# Fitting an antibody Fv to a probable Fe(2+)-trafficking protein

The surface this Fv covers on the probable Fe(2+)-trafficking protein of Buchnera aphidicola subsp. Acyrthosiphon pisum consists of two loops and their neighbouring helices. It mixes aromatic and aliphatic side chains with polar and charged ones.

Target: MNRIIFCTFFKKKSEGQDFQSYPGKLGKKIYDQISKKAWEKWIEKQTILINEENLNMFNLEHRKKIEKYMKLFLFKK

Starting design: VH: EVQLVQSGAEVKKPGSSVKVSCKASGGNFSYQAISWVRQAPGQGLEWMGVILPVFDATNYAQKFQGRVTITADESTSTAYMELSSLRSEDTAVYYCARGGLLSDHFPSWGQGTLVTVSS VL: NFMLTQPHSVSESPGKTVTISCTRSSGSIGDAPVQWYQQRPGSAPTTVIYENDERASGVPDRFSGSIDSSSNSASLTISGLKTEDEADYYCQSHDNSNEEQVFGGGTKLTVL

Co-folded model of the target and the binder:
Amino acid sequence: MNRIIFCTFFKKKSEGQDFQSYPGKLGKKIYDQISKKAWEKWIEKQTILINEENLNMFNLEHRKKIEKYMKLFLFKK
Amino acid sequence: EVQLVQSGAEVKKPGSSVKVSCKASGGNFSYQAISWVRQAPGQGLEWMGVILPVFDATNYAQKFQGRVTITADESTSTAYMELSSLRSEDTAVYYCARGGLLSDHFPSWGQGTLVTVSS
Amino acid sequence: NFMLTQPHSVSESPGKTVTISCTRSSGSIGDAPVQWYQQRPGSAPTTVIYENDERASGVPDRFSGSIDSSSNSASLTISGLKTEDEADYYCQSHDNSNEEQVFGGGTKLTVL
């Protein structure tokens, strides 16, 4: 049985993620409020951003930049 | 839940190579970071490297650069770690550990694979 | 690059409180999040604290984490010690200069 949440991105009840994939308080918020499908859309966007801006996923400053984009994508209208 | 199941224990001779597998179930394998961490008998944890399967991107600890190769097969949800030119000090339990693409936290670990290097 | 230094062992009685330190040798402890893992003999590590002070799922609230910039260290505090808390504990953080993960040397906690 799949966990059902109210997805902030889609503004409707949707299947939640299987586990908290992003750490900390922000990760908890994402787990509670962002559906599996919305998270997959973010991952697709993240892939594009990394390739277009030549971001290094192993660098903390680059990951902070990606995190700012993530917040805007998932939570802002 | 993500579970990580590793291949069985191995006994190897010095100078040979070992390849340990780590099969993931649950979650989306391609969007995970798979790290390899080893622990020699009676010793602490030592990070070896990581793969981000969706990007086919790897990064290795300097200590293992040139001897370690981490790969992933997305179709089987399996990561691999190969360590070459084995020496007795490579005797250890080798763990795979899963994390997110943007974090260095390891919420899930495999059961470990003992690799013994002896003549 | 840096090292994370932990005491080799600590001990304390059941019901008491213990603090395990994790001191960063160079750069600032606040430059990267600190994680804490528990490892029982013969078992894989399990996460107890991540992101400096967040408890992993299922971890009792008697486990807490903190960082202190003045001592350049992280701490794992376990209150109300139970015999089941007896384990090895490791801190871990990211070395951004080498893009590697650094583990502390580990601390054996004995509950007497």
């Amino acid at each position: 049985m799949n966990r059902i949440i109210f997805c902030t991105f889609f503004k409707k009840k949707s299947e939640g993620q299987d586990f908290q994939s992003y750490p900390g308080k922000l990760g908890k918020k994402i787990y509670d409020q962002i559906s599996k499908k919305a998270w997959e859309k973010w991952i697709e966007k993240q892939t594009i951003l990394i390739n277009e801006e030549n971001l290094n996923m192993f660098n903390l400053e680059h990951r902070k930049k990606i995190e700012k984009y993530m917040k805007l994508f998932l939570f802002k209208k | 839940e993500v579970q990580l199941v590793q291949s069985g224990a191995e006994v190897k001779k010095p100078g040979s190579s070992v390849k340990v597998s780590c099969k993931a179930s649950g979650g989306n394998f391609s969007y995970q970071a798979i790290s390899w961490v080893r622990q020699a008998p009676g010793q602490g944890l030592e990070w070896m490297g990581v793969i981000l399967p969706v990007f086919d991107a790897t990064n290795y600890a300097q200590k293992f650069q040139g001897r370690v190769t981490i790969t992933a097969d997305e179709s089987t949800s399996t990561a691999y770690m190969e360590l070459s030119s084995l020496r007795s000090e490579d005797t250890a339990v080798y763990y795979c550990a899963r994390g997110g693409l943007l974090s260095d936290h390891f919420p899930s670990w495999g059961q470990g694979t003992l690799v013994t290097v002896s003549s | 690059n840096f090292m994370l230094t932990q005491p080799h062992s600590v001990s304390e009685s059941p019901g008491k409180t213990v603090t395990i330190s994790c001191t960063r040798s160079s750069g600032s402890i606040g430059d990267a999040p600190v994680q804490w893992y528990q490892q029982r003999p013969g078992s894989a590590p399990t996460t107890v604290i991540y992101e400096n002070d967040e408890r992993a799922s299922g971890v009792p609230d008697r486990f807490s984490g903190s960082i202190d910039s003045s001592s350049n260290s992280a701490s794992l505090t376990i209150s109300g010690l139970k015999t089941e808390d007896e384990a090895d504990y490791y801190c871990q953080s990211h070395d951004n200069s080498n893009e590697e993960q650094v583990f502390g040397g580990g601390t054996k906690l004995t509950v007497l």

All structures and binding outcomes here are computed rather than measured. Numbering is sequential along each chain; binder residues are marked VH or VL, and unmarked residues are the target's. Each candidate is made from, and compared with, the working design, the best so far.

## VH G100Y

VH G100, in CDR-H3, only grazes S21. Scoring the tyrosine edit suggests better binding, and it enters the working design. The new ring lies against S21, Y22 and P23, probably covering loop surface that glycine cannot reach.

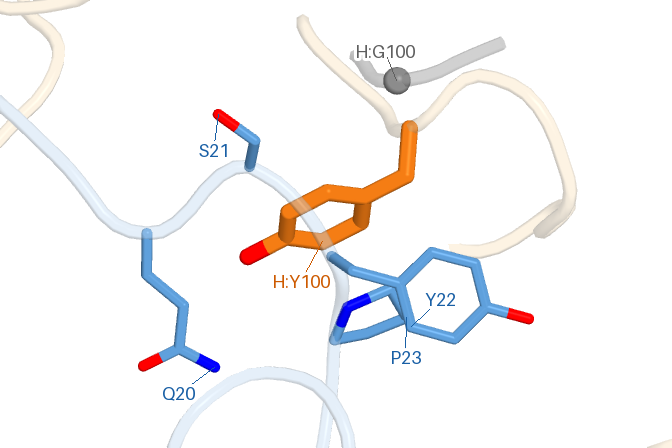
VH G100Y beside Q20, S21, Y22 and P23, with the old residue gray, the new orange and the target's blue. Here and below, any dashes link polar atoms that lie close in one sampled model; the text counts only contacts that most of the models share.

## VH G27I, VH Y100M and VL N96Y

VH G27 brushes F19, VH Y100 covers S21 to P23, and VL N96 hydrogen-bonds to E61 and the L60 backbone. Predicted binding after these edits is greatly reduced, and they are dropped. The binder shifts, VH M100 meets F19, S21 and W39, and both hydrogen bonds vanish, as does the salt bridge from VH D104 to R63. No single edit can be blamed.

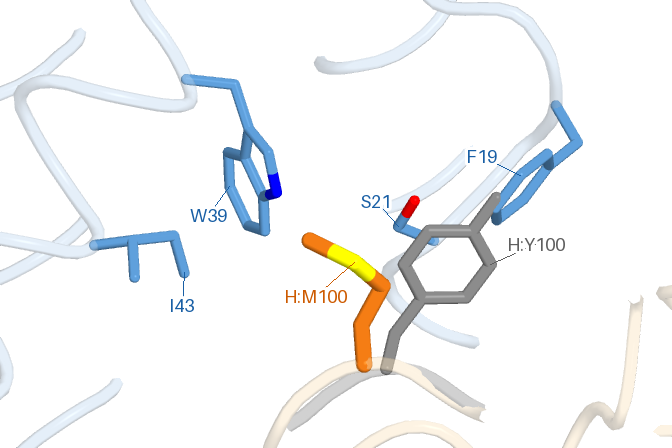
VH Y100M near F19, S21, W39 and I43, with the old binder laid onto the new pose.

## VH Q32E

VH Q32, in CDR-H1, has no lasting target contact. With glutamate there, computed affinity holds, and the working design stands. The glutamate also stays off the target, which may explain the tolerance.

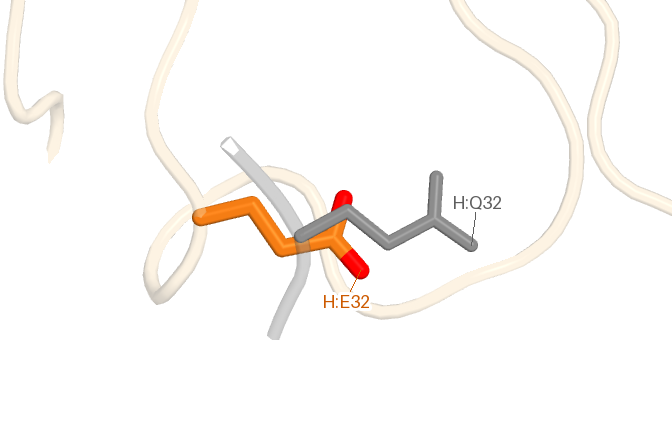
VH Q32E, with no target residue close enough to draw.

## VH Y31W and VH L102F

VH Y31 rests on W39, E40 and I43, and VH L102 on Y22, M57, R63 and I66. The pair gives a worse predicted binder and is set aside. Tryptophan keeps the same partners, while phenylalanine trades Y22 for Q46 and I50. Extra bulk may fit poorly at either site.

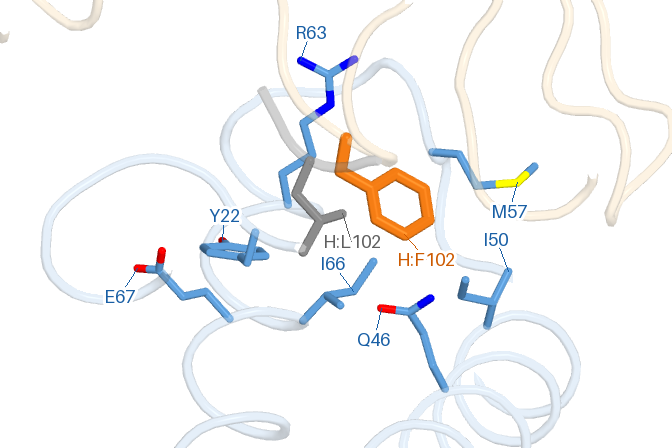
VH L102F among Y22, Q46, I50, M57, R63 and I66.

## VH Y100F and VL E99G

VH Y100 lies along S21 to P23; VL E99, in CDR-L3, hydrogen-bonds to N56 and touches F58. Scoring suggests essentially unchanged binding, and neither edit is kept. Phenylalanine preserves the loop contacts, while glycine loses the N56 bond. Both that bond and the tyrosine hydroxyl appear dispensable.

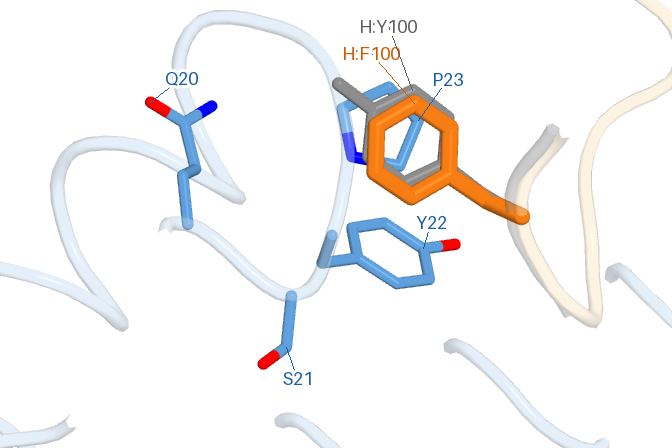
VH Y100F beside S21, Y22 and P23.

## VH Y100F and VL H94K

The same ring edit beside S21 to P23 now accompanies one at VL H94, which hydrogen-bonds to the F58 backbone and touches L60. Modelled binding afterwards is sharply reduced, and the candidate is discarded. Both new residues keep those contacts, but lysine brings positive charge near R63, and VL N96 loses its bond to L60. Since phenylalanine was just tolerated, lysine is the likelier cause.

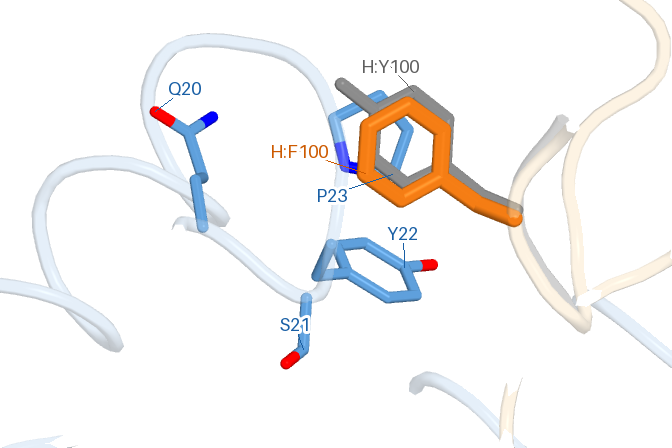
VH Y100F in this candidate, with Q20 through P23.

## VH A33P and VH A57S

VH A33, in CDR-H1, makes no persistent contact, while VH A57, in CDR-H2, touches F58. As a result of the edits, predicted affinity increases, and both are carried forward. Serine stays on F58 and proline off the target. Elsewhere, VH Y31 gains a hydrogen bond to T47, VH L101 takes over M57 from VH F55 and VH L102, and VH L102 reaches M70. The loops may settle more favorably, through either edit or both.

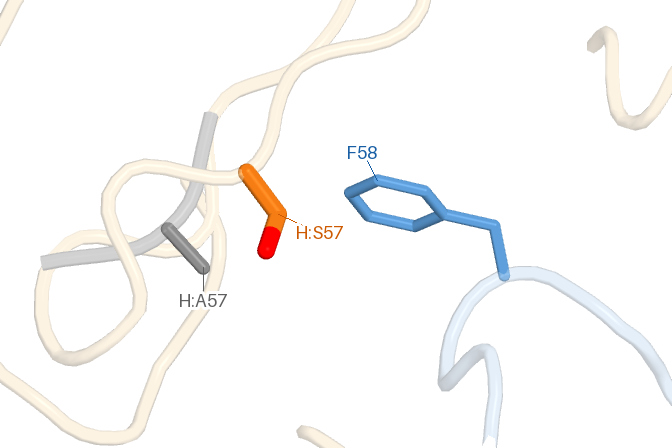
VH A57S next to F58.

## VH I34M, VH P107F and VL P33D

These residues, in CDR-H1, CDR-H3 and CDR-L1, all lack stable target contacts. The trio makes a slightly better predicted binder and joins the working design. The replacements do not engage the target either, so contacts leave the gain unexplained.

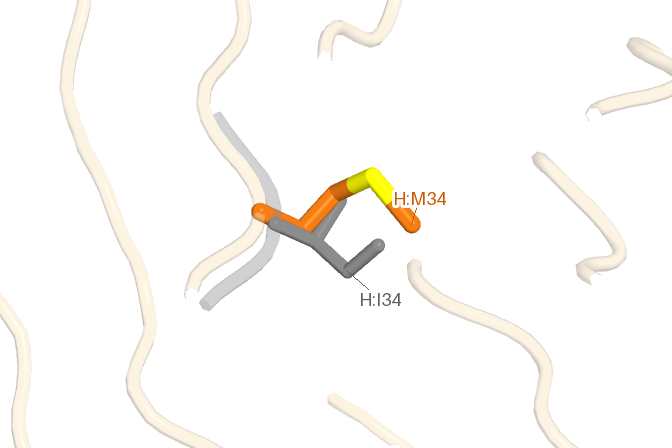
VH I34M, with no target residue within drawing range.

## VH S57A, VH Y100G and VL H94K

VH S57 now skims F58, VH Y100 covers S21 to P23, and VL H94 holds the F58 backbone and L60. Scoring suggests far poorer binding, so the working design stays. Alanine lies against F58, but the binder shifts, the ring contacts disappear and lysine again approaches R63. Lost packing and repulsion plausibly combine.

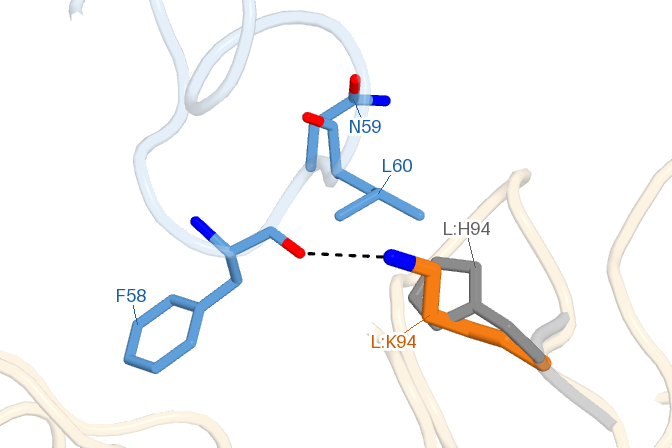
VL H94K near F58, N59 and L60, with the old binder laid onto the new pose.

## VH Y100P and VH L101I

VH Y100 spans S21 to P23, and its neighbour VH L101 touches Q46 and M57. Computed binding after the edits is much reduced, and neither is retained. Isoleucine keeps both partners, whereas proline keeps only P23 and may also constrain the CDR-H3 backbone.

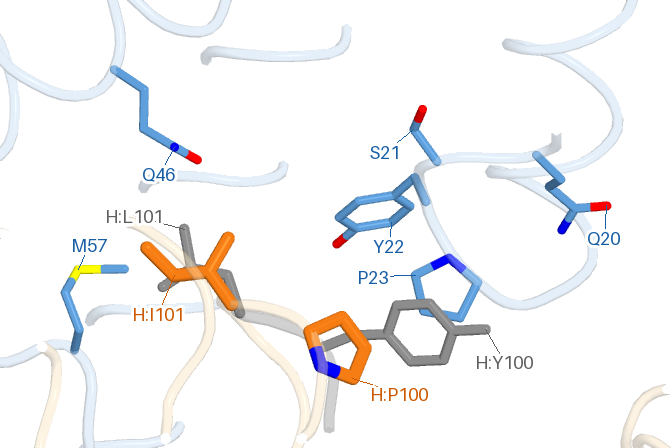
VH Y100P and VH L101I with S21, Y22, P23, Q46 and M57.

## VH Y100F and VH L101I

The same two residues change, starting from the same contacts. As a result, expected affinity holds, and the working design is unaltered. Isoleucine again meets Q46 and M57, which points to proline as the previous candidate's problem. Yet phenylalanine here also keeps only P23, so the difference may lie in ring size or backbone shape.

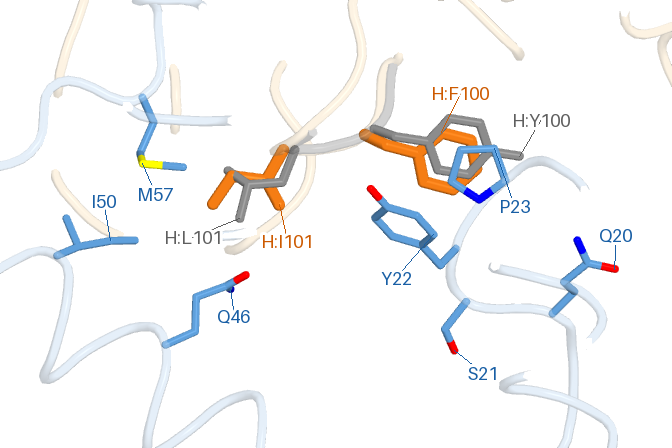
VH Y100F and VH L101I with Y22, P23, Q46, I50 and M57.

## VL H94D

VL H94 bonds to the F58 backbone and leans on L60. Aspartate makes a worse predicted binder and is not adopted. It forms a salt bridge with R63 but loses the backbone bond, while VH Y100 slips off S21 and Y22. Complementary charge apparently cannot replace the fit of histidine.

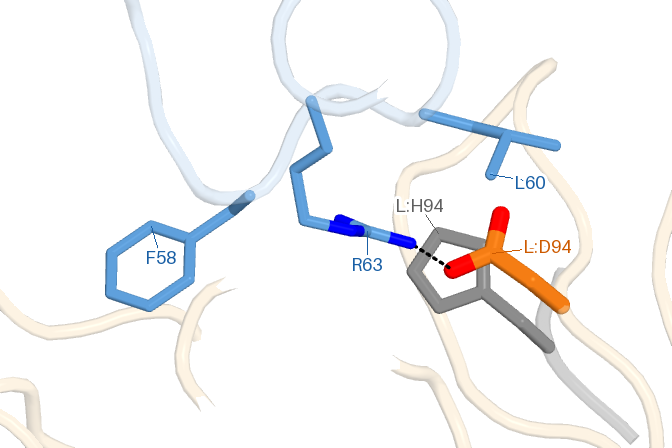
VL H94D among F58, L60 and R63.

## VH Y100G

This edit removes the ring that covers S21 to P23. Scoring suggests poorer binding, so tyrosine remains. Glycine finds no lasting contact, supporting the inference that the ring's packing matters.

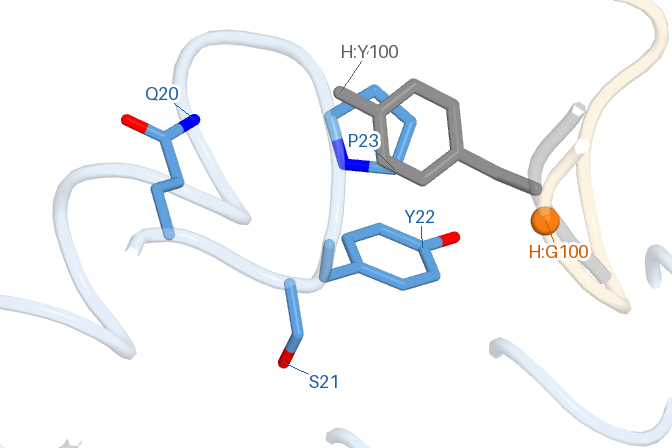
VH Y100G beside Q20 through P23.

## VH G27I, VH F55W and VH L102R

VH G27 grazes F19, VH F55 rests on T47 and I50, and VH L102 nestles among Y22, R63, I66, E67 and M70. Predicted binding after these edits falls steeply, and all are dropped. In a shifted pose, isoleucine brushes Q20, tryptophan meets M57 and arginine retains only E67. Arginine probably suits the greasy patch beside R63 poorly, though its effect is not isolated.

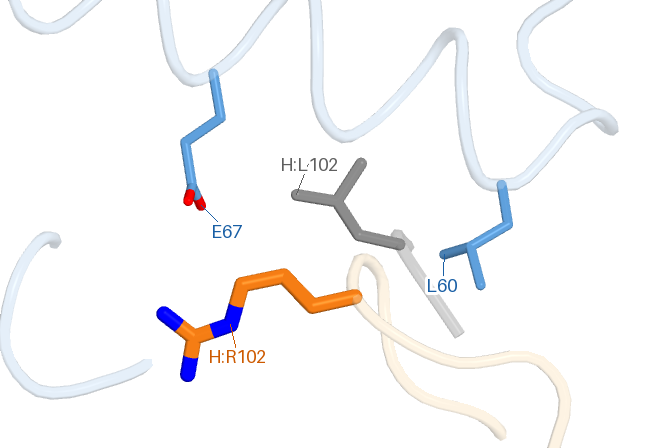
VH L102R near L60 and E67, with the old binder laid onto the new pose.

## VH Y100P and VL E99G

VH Y100 covers S21 to P23, while VL E99 bonds to N56 and touches F58 and N59. As a result of the edits, modelled affinity decreases, and the working design stands. Proline retains only P23, and glycine scarcely reaches F58. Because VL E99G is tolerated alongside VH Y100F, proline is the likelier cause.

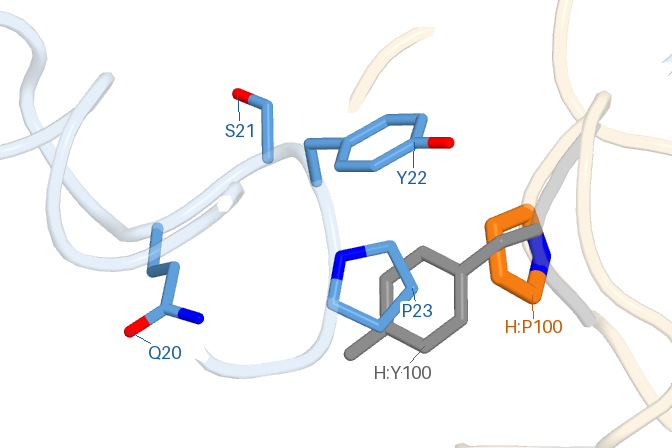
VH Y100P beside S21, Y22 and P23.

## The final design and what the target wants

The best design carries VH A33P, VH I34M, VH A57S, VH G100Y, VH P107F and VL P33D. It is predicted to bind far better than the start, with a confidently modelled interface.

Final design: VH: EVQLVQSGAEVKKPGSSVKVSCKASGGNFSYQPMSWVRQAPGQGLEWMGVILPVFDSTNYAQKFQGRVTITADESTSTAYMELSSLRSEDTAVYYCARGYLLSDHFFSWGQGTLVTVSS VL: NFMLTQPHSVSESPGKTVTISCTRSSGSIGDADVQWYQQRPGSAPTTVIYENDERASGVPDRFSGSIDSSSNSASLTISGLKTEDEADYYCQSHDNSNEEQVFGGGTKLTVL

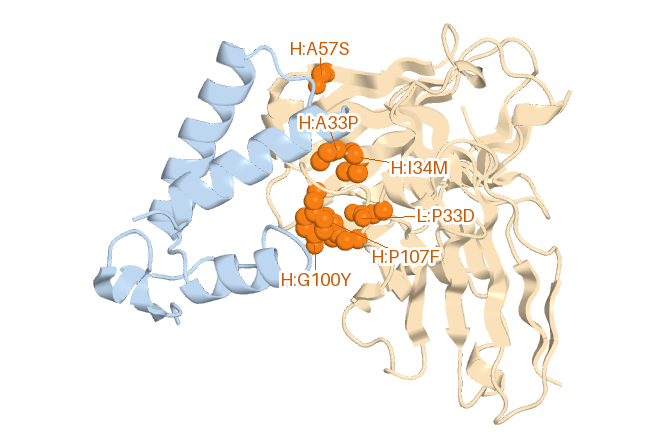
The final complex, target pale blue and binder pale orange, with side chains that differ from the start as orange spheres.

The predictions favor an aromatic ring at VH 100, tyrosine or phenylalanine, against the loop around P23. They favor histidine at VL 94, bonded to the F58 backbone, over either charged replacement. At VH 101, leucine or isoleucine serves against Q46 and M57.

Other contacts of the favored model are not tested singly. VH L102 fills the patch around I66, VH Y31 and VH F55 cover the helix from I43 to I50, and VH V50, VH L52 and VH N59 surround F58. VH D104 pairs with R63, VL N96 bonds to the L60 backbone, and VL Y50 lies on P23 and G24.

The predictions argue against glycine or proline at VH 100 and lysine or aspartate at VL 94. Less certainly, since those edits come in combinations, they also discourage a bulkier or positively charged side chain at VH 102.